# Side-chain swaps in an antibody Fv modelled against a Bdellovibrionota excisionase

A tryptophan, next to a tyrosine on a short helix, marks the binding site on this excisionase from Bdellovibrionota. Around it lie hydrophobic side chains and several charged ones. The binder is an antibody Fv with VH and VL chains.

Target (possibly one domain of the protein): MIETTTERILLNSKELAIKLGVPVNTVYYWVSKNEIPYIKAGKHNRFDYEEVMAYFKQKTQKREFK

Starting design: VH: QVQLQESGPGLVKPSETLSLTCTVSGGSIDDPLLFWGWIRQPPGKGLEWIGSILRSGITWYNPSLKSRVTISVDTSKNQFSLKMNSMTAADTAVYYCARLALAFDDDPNKPPLQYFDYWGQGTLVTVSS VL: QSALTQPPSVSGAPGQRVAISCTGSSADIGGSSPVHWYQQLPRTAPKLLIYGNSKRPSGVPDRFSGSQSGTSASLVITGLQPEDEADYFCQSLESSLAALVFGTGTKVTVL

Here is the predicted structure of the unmutated complex.
Amino acid sequence: MIETTTERILLNSKELAIKLGVPVNTVYYWVSKNEIPYIKAGKHNRFDYEEVMAYFKQKTQKREFK
Amino acid sequence: QVQLQESGPGLVKPSETLSLTCTVSGGSIDDPLLFWGWIRQPPGKGLEWIGSILRSGITWYNPSLKSRVTISVDTSKNQFSLKMNSMTAADTAVYYCARLALAFDDDPNKPPLQYFDYWGQGTLVTVSS
Amino acid sequence: QSALTQPPSVSGAPGQRVAISCTGSSADIGGSSPVHWYQQLPRTAPKLLIYGNSKRPSGVPDRFSGSQSGTSASLVITGLQPEDEADYFCQSLESSLAALVFGTGTKVTVL
Repeated sequence: MIETTTERILLNSKELAIKLGVPVNTVYYWVSKNEIPYIKAGKHNRFDYEEVMAYFKQKTQKREFK
Repeated sequence: QVQLQESGPGLVKPSETLSLTCTVSGGSIDDPLLFWGWIRQPPGKGLEWIGSILRSGITWYNPSLKSRVTISVDTSKNQFSLKMNSMTAADTAVYYCARLALAFDDDPNKPPLQYFDYWGQGTLVTVSS
Repeated sequence: QSALTQPPSVSGAPGQRVAISCTGSSADIGGSSPVHWYQQLPRTAPKLLIYGNSKRPSGVPDRFSGSQSGTSASLVITGLQPEDEADYFCQSLESSLAALVFGTGTKVTVL
């Protein structure tokens, strides 16, 4: 099922780190390893919070089957 | 299944450095969404989070302890370690290593979850002259 | 720095209901940071009991339940059993410092 939202939140790395409850260097690390979805906007990265949540949820569900 | 085991000396002299290692088995420490943490509990008292580390070496410390704590990771040995400088009698405690999971609710409007899902058995560290 | 506040002890007879409060502030529980609960049996390591305010891991009986409202969370044990005699700790995230905080702990005594 595809869920359509009427509102999109684009965050910078610091804003995302606050919402996830992690140090911002963790977000920088995930980006550097291509381990988090991001949008490259020139020198800066932007994050769709719902896309990040869905990506991490999928990754953590796969861990349960190991 | 994932198991964690603390190792290190049980007796430390005042002003010296505590050094503990946690060995992880039954699972890999090399995961981008797991943090590896140290928690302590003085005898008969509550739990205090010391800090956590990601597989990359990025650390996350309790601000009250940050000045004397170093946590490190060795993914090739599937281990992470704690060093705590300038030990005093107040640092006598059982020290636990634990896995800190980052998890997500089915409801996307709910915030992510951070909780300790696997714990080591704990090791008593006594600070005595 | 700040711990979440719990009553030092609660007690009940077998079969009774006990509740343990966990009180924080707008910086943690009141800021929608989820609450997790750990059971620590005598002389053992803590074990995850409840996560995400109200979810039970596999193997935890349904007589354990959790809830959150405002700046407080609650753990309820119904049908109290002798093996429930343990220390119980809540835990949340203090978002301004990205710091994990535990509650002060509650000893449950089964009479």

All structures and changes in binding described here come from computation, not measurement. Numbering is sequential along each chain and follows no antibody scheme. Binder residues are marked VH or VL, and all others belong to the target. Each candidate is made from, and compared with, the running best, initially the starting design.

## 1. VH p.Pro32Val and p.Pro112Asp

With VH p.Pro32Val and p.Pro112Asp, predicted association with the target deteriorates sharply. In CDR-H1, VH Pro32 makes a backbone hydrogen bond to Trp30 and rests against Glu35; in CDR-H3, VH Pro112 lies against Leu20. The candidate cannot be placed reliably. Lost loop rigidity or a charge beside Leu20 could be responsible, but the swaps cannot be separated.

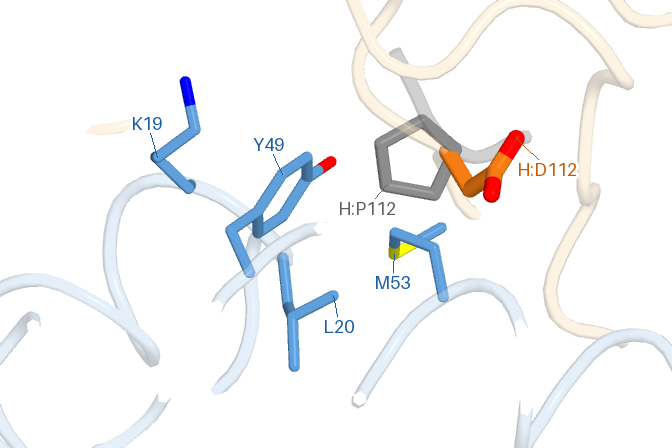
VH p.Pro112Asp with target Lys19, Leu20, Tyr49 and Met53, showing the old side chain in gray, the new in orange and target residues in blue. Each close-up shows one of several predicted models, with close polar atoms joined by dashes; a bond that most other predictions lack is treated as absent in the text.

## 2. VH p.Leu34Ile

Predicted affinity after VH p.Leu34Ile is reduced. The CDR-H1 leucine leans on Arg63, whereas the isoleucine variant has no dependable binding geometry. Since the two are isomers, side-chain shape probably matters here.

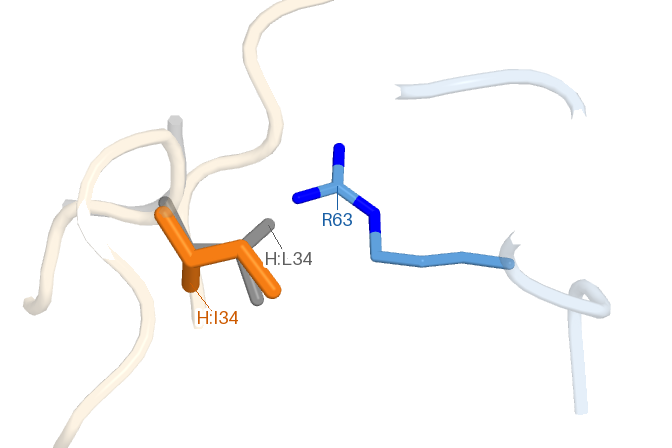
VH p.Leu34Ile with target Arg63.

## 3. VH p.Asp105Trp

The VH p.Asp105Trp variant's modelled grip is far looser than before. The CDR-H3 aspartate only grazes Lys57, and with tryptophan the binding mode becomes uncertain. So marginal a contact does not explain the loss, though the loop may accommodate an indole poorly.

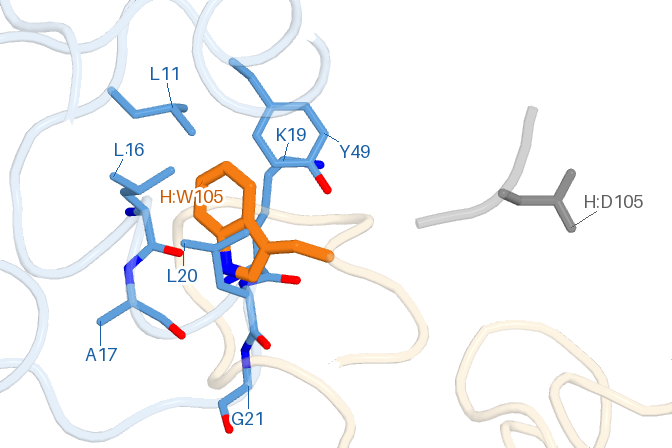
VH p.Asp105Trp, laid onto the earlier design's pose, with target Leu11, Leu16, Ala17, Lys19, Leu20, Gly21 and Tyr49.

## 4. VH p.Asp106Thr

With VH p.Asp106Thr, predicted association seems to hold. A CDR-H3 salt bridge to Lys57 dwindles to a faint contact, and VH Leu102 leaves Trp30. The bridge appears dispensable, as solvent-exposed ion pairs often are. The running best keeps its aspartate.

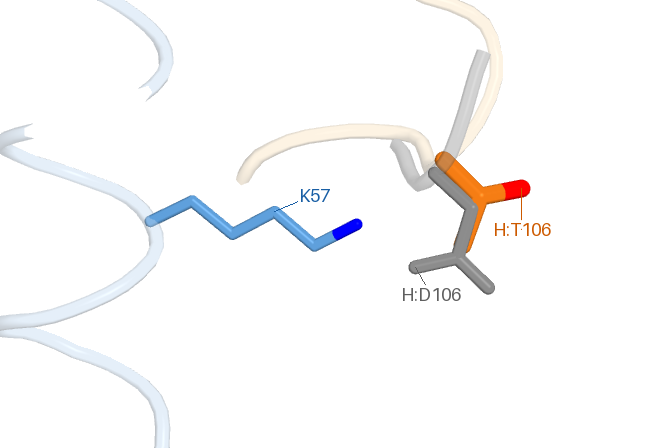
VH p.Asp106Thr with target Lys57.

## 5. VH p.Leu33Ile and p.Asp105Leu

Computed affinity after VH p.Leu33Ile and p.Asp105Leu is essentially unchanged. VH Ile33 retains the leucine's contacts with Trp30 and Phe56 but loses Thr60, while the backbone of VH Leu105 hydrogen-bonds to Lys57. VH Phe104 gains Tyr49 and VH Pro108 gains Glu50 and Met53, but VH Leu102 loses Trp30. These shifts may offset one another, and neither swap is kept.

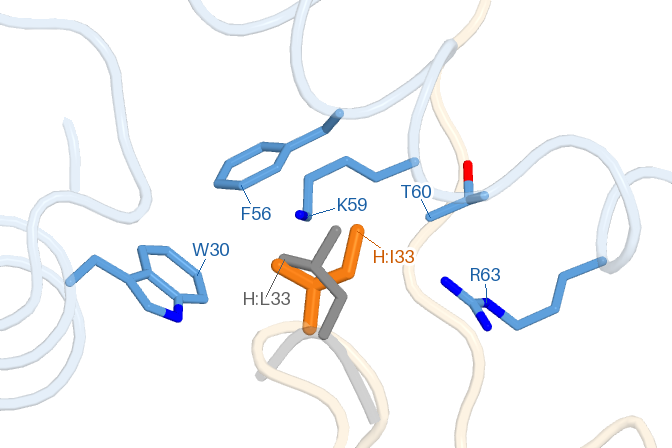
VH p.Leu33Ile with target Trp30, Phe56, Lys59, Thr60 and Arg63.

## 6. VH p.Pro32Ser

The VH p.Pro32Ser variant's predicted grip is tighter than before. The backbone hydrogen bond to Trp30 survives, and simple packing against Glu35 becomes a hydrogen bond. A small hydroxyl plausibly suits this charged edge better than a proline ring does. This candidate becomes the running best.

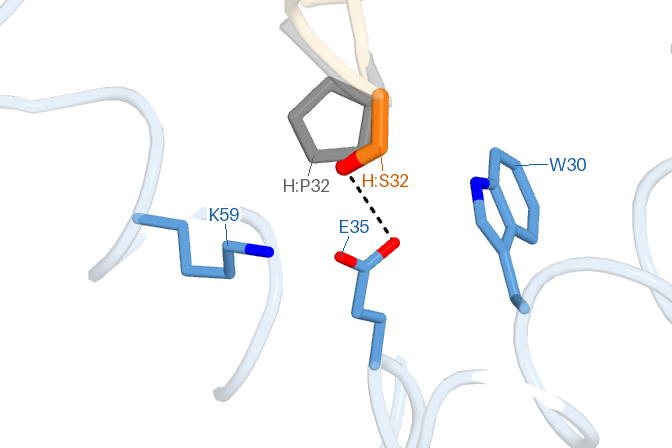
VH p.Pro32Ser with target Trp30, Glu35 and Lys59.

## 7. VH p.Leu34Gly

With VH p.Leu34Gly, modelled association deteriorates greatly. Glycine removes the side chain that meets Arg63, and no trustworthy placement emerges. Together with the isoleucine result, this suggests that leucine's particular shape supports the contact or the conformation of CDR-H1.

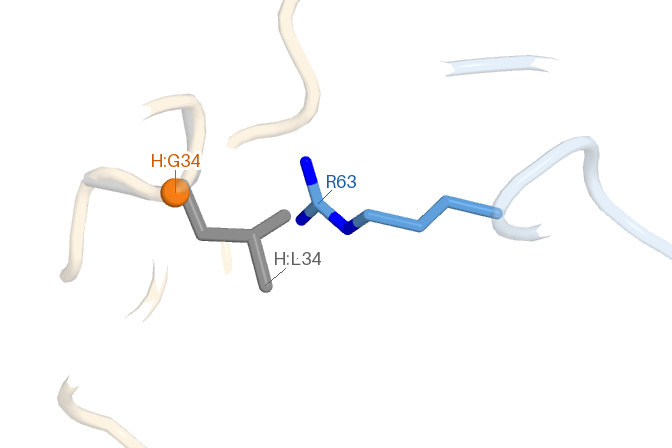
VH p.Leu34Gly with target Arg63.

## 8. VH p.Pro111Val

Predicted affinity after VH p.Pro111Val is reduced. The proline brushes Tyr49, and the valine brushes Lys19 instead. Neither contact accounts for the decline; proline may help by restraining the long CDR-H3 loop.

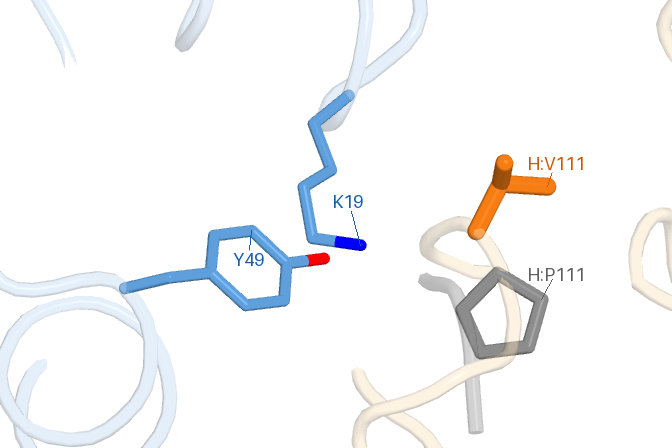
VH p.Pro111Val with target Lys19 and Tyr49.

## 9. VH p.Trp60Ser

The VH p.Trp60Ser variant's computed grip is tighter than before. The CDR-H2 tryptophan sits against Pro23, which serine scarcely reaches, and VH Ile58 now takes up that contact. Removing the bulky ring may let the loop settle more favorably. The swap joins VH Ser32 in the running best.

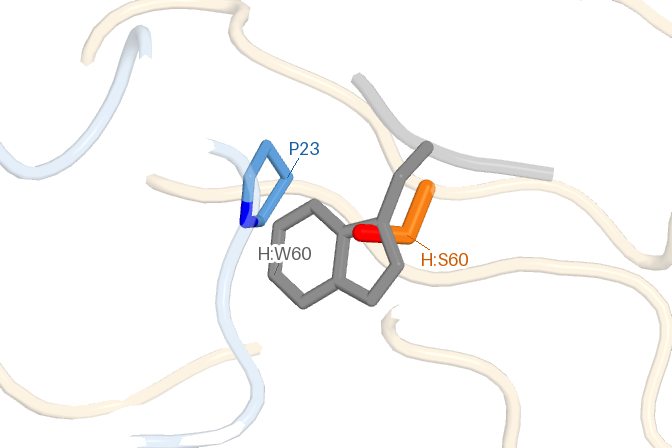
VH p.Trp60Ser with target Pro23.

## 10. VH p.Leu33Thr and VL p.Ser95Asp

With VH p.Leu33Thr and VL p.Ser95Asp, predicted association deteriorates markedly. VH Thr33 keeps Phe56 and Thr60, meets Lys59 and hydrogen-bonds to Arg63, but gives up Trp30. In CDR-L3, VL Ser95 skims Ile18 and Gly21, whereas aspartate makes no lasting contact; VL Ala98 also loses Val22. Added polarity beside either hydrophobic patch could be the cause.

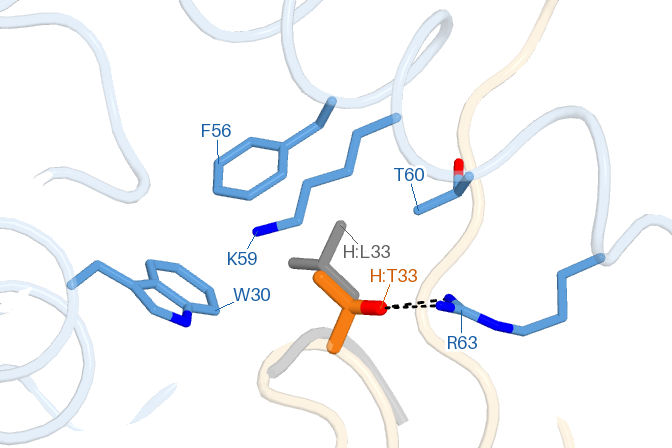
VH p.Leu33Thr with target Trp30, Phe56, Lys59, Thr60 and Arg63.

## 11. VL p.Ser95Ile

Modelled affinity after VL p.Ser95Ile is reduced. Isoleucine gains no real packing against Ile18 and loses serine's light touch on Gly21. These contacts explain little, although a small, neutral residue may fit this part of CDR-L3 best.

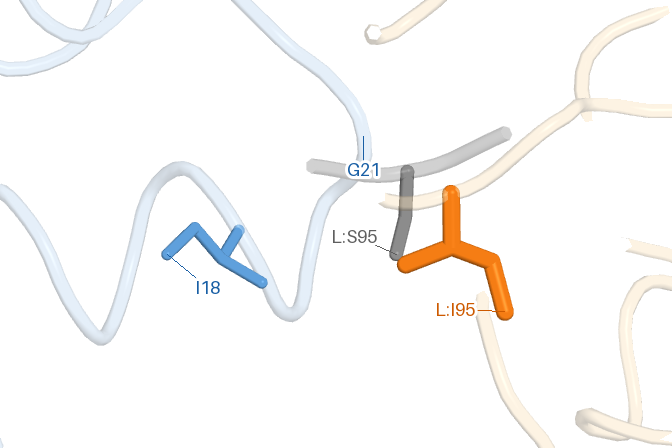
VL p.Ser95Ile with target Ile18 and Gly21.

## 12. VH p.Arg55Tyr

The VH p.Arg55Tyr variant's predicted grip is about as tight as before. The CDR-H2 arginine hydrogen-bonds to Tyr29 and forms a salt bridge with Glu35; tyrosine simply lies against Tyr29. VH Leu54 loses Tyr29, while VH Asp106 gains a backbone hydrogen bond to Lys57. Aromatic packing may compensate for the lost polar bonds. Arginine stays in the running best.

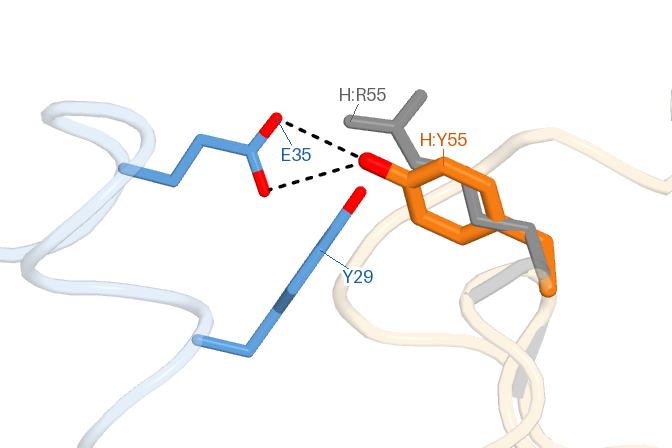
VH p.Arg55Tyr with target Tyr29 and Glu35.

## 13. VH p.Leu33Ala

With VH p.Leu33Ala, computed association seems to hold. Alanine keeps Phe56 and meets Lys59 but lets go of Trp30 and Thr60. VH Phe35 now reaches Trp30, VH Phe104 reaches Tyr49 and VH Pro108 reaches Met53, so other residues apparently make up for the smaller side chain. The swap is not carried forward.

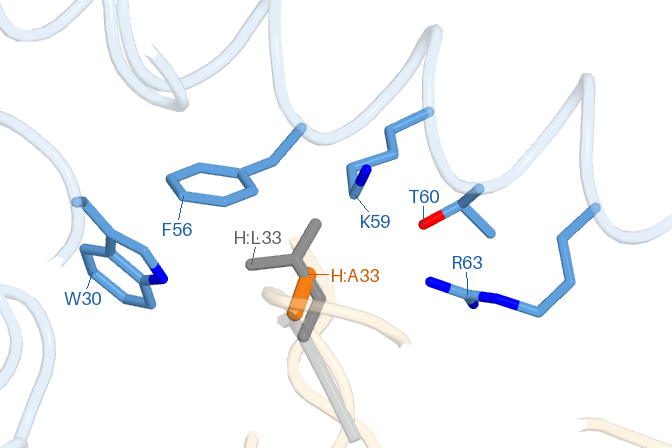
VH p.Leu33Ala with target Trp30, Phe56, Lys59, Thr60 and Arg63.

## 14. VH p.Leu54Phe and p.Asp105Tyr

Predicted affinity after VH p.Leu54Phe and p.Asp105Tyr is improved. In CDR-H2, leucine contacts only Tyr29, whereas phenylalanine spans Thr26, Tyr29 and Trp30. VH Tyr105, like the aspartate, hardly meets Lys57. VH Leu33 loses Trp30, and VH Arg55 and VH Ile58 lose their hydrogen bond and packing, respectively, with Tyr29. Broader aromatic packing is a plausible explanation, but neither swap is tested alone. Both enter the running best.

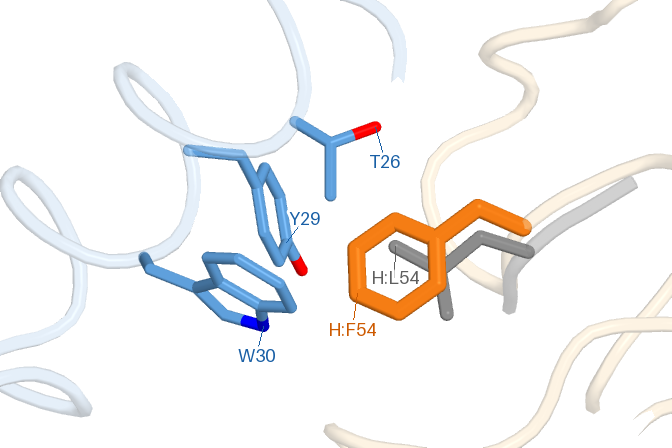
VH p.Leu54Phe with target Thr26, Tyr29 and Trp30.

## 15. VH p.Ser32Glu and p.Phe54Tyr

The modelled grip of the variant with VH p.Ser32Glu and p.Phe54Tyr is neither clearly tighter nor looser. In the running best, VH Ser32 now hydrogen-bonds to Lys59 and, through its backbone, to Trp30. Glutamate forms a salt bridge with Lys59 but loses the Trp30 bond and approaches the like-charged Glu35. VH Tyr54 keeps the ring's packing and adds a hydrogen bond to Trp30, which VH Leu102 leaves. Gains and costs may cancel, and neither swap is retained.

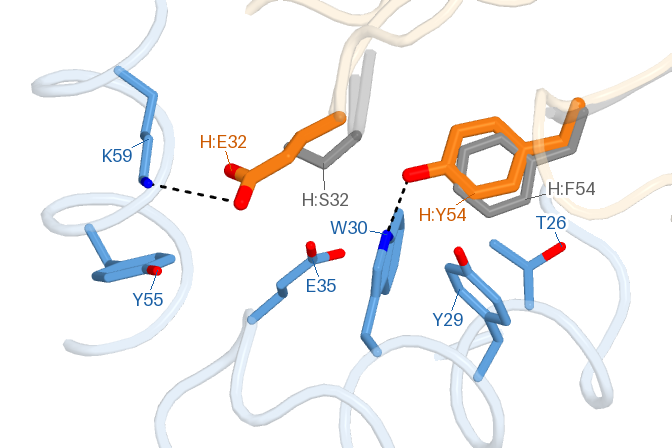
VH p.Ser32Glu and p.Phe54Tyr with target Thr26, Tyr29, Trp30, Glu35, Tyr55 and Lys59.

## 16. VH p.Gln114Asn

With VH p.Gln114Asn, predicted association seems to hold. The CDR-H3 glutamine hydrogen-bonds to the backbone of Leu20 and Gly21; the shorter amide reaches only Leu20. VL Leu93 gains packing against Gly21 and VL Ser95 against Ile18, perhaps making up the difference. Glutamine is retained.

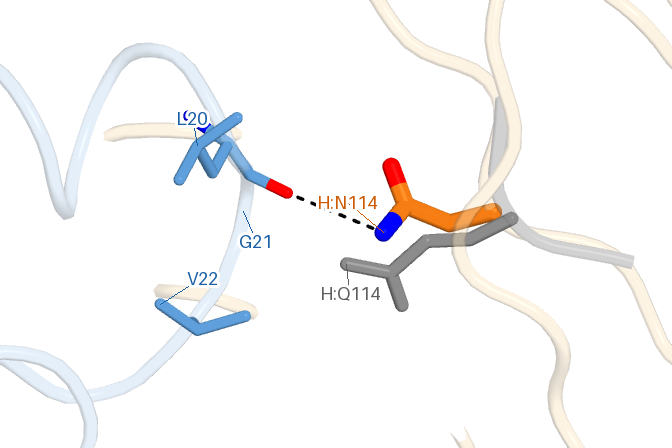
VH p.Gln114Asn with target Leu20, Gly21 and Val22.

## 17. VH p.Arg55Gly and VL p.Ala98Gly

Computed affinity after VH p.Arg55Gly and VL p.Ala98Gly is greatly reduced. The arginine's salt bridge with Glu35 and the alanine's contact with Val22 vanish, neither glycine engages the target steadily, and VH Leu102 loses Trp30. Tyrosine is tolerated without that bridge, so lost packing or added flexibility at either position is a likelier cause than charge alone.

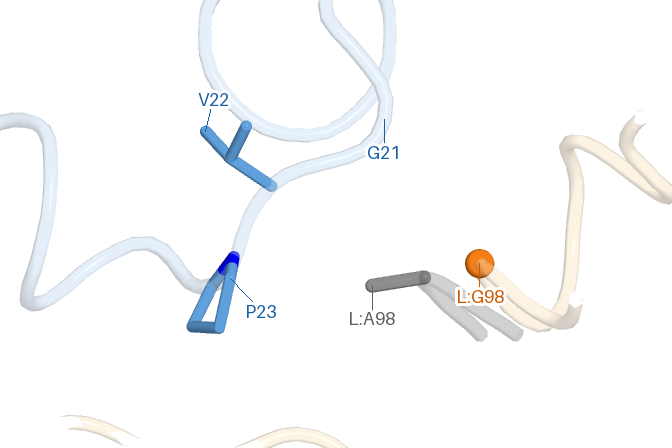
VL p.Ala98Gly with target Gly21, Val22 and Pro23.

## 18. VH p.Leu102Asn

The VH p.Leu102Asn variant's predicted grip is far looser than before. The CDR-H3 leucine lies against Trp30, while asparagine only skirts Thr60. VH Phe104 loses Leu20, although VH Pro112 gains Met53. Other candidates lose the same Trp30 contact without penalty, so the cost may come from placing a polar amide in hydrophobic surroundings.

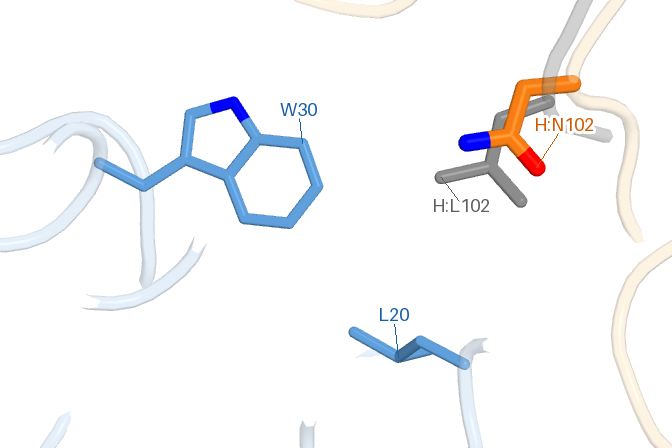
VH p.Leu102Asn with target Leu20 and Trp30.

## The final design

The overall best is candidate 14, carrying VH p.Pro32Ser, p.Leu54Phe, p.Trp60Ser and p.Asp105Tyr with VL unchanged. Its predicted binding is far better than that of the starting design, and its interface is modelled with confidence.

Final design: VH: QVQLQESGPGLVKPSETLSLTCTVSGGSIDDSLLFWGWIRQPPGKGLEWIGSIFRSGITSYNPSLKSRVTISVDTSKNQFSLKMNSMTAADTAVYYCARLALAFYDDPNKPPLQYFDYWGQGTLVTVSS VL: QSALTQPPSVSGAPGQRVAISCTGSSADIGGSSPVHWYQQLPRTAPKLLIYGNSKRPSGVPDRFSGSQSGTSASLVITGLQPEDEADYFCQSLESSLAALVFGTGTKVTVL

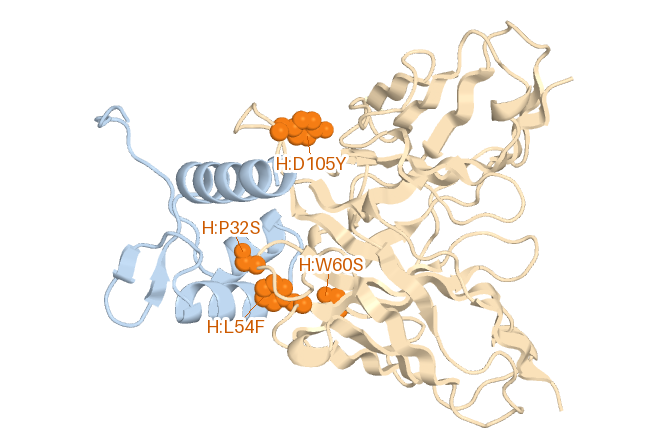
The whole final complex, with the target in pale blue, the binder in pale orange and side chains that differ from the start as orange spheres.

## What this target wants from a binder

The predictions favor a hydrophobic center with polar edges. Leucine at VH 102 meets Trp30, and an aromatic ring at VH 54 covers Thr26, Tyr29 and Trp30, though its benefit is seen only alongside VH Tyr105. VH Phe104 spans Leu20, Met53, Phe56 and Lys57, and VH Phe35 covers Val22 and Thr26; neither is varied here.

At the edges, the models favor leucine at VH 34 against Arg63, serine at VH 32 near Glu35 and Lys59, and serine over tryptophan at VH 60. Either amide at VH 114 can bond to the target backbone. VH 33 tolerates alanine, VH 55 tyrosine and VH 106 threonine, so neither the Glu35 nor the Lys57 salt bridge appears essential.

The predictions argue against asparagine at VH 102, isoleucine or glycine at VH 34, tryptophan at VH 105, valine in place of VH Pro111 and isoleucine at VL 95. Aspartate at VH 112 or VL 95, valine at VH 32, threonine at VH 33 and glycine at VH 55 or VL 98 also warrant caution, although each is disfavored only as part of a pair.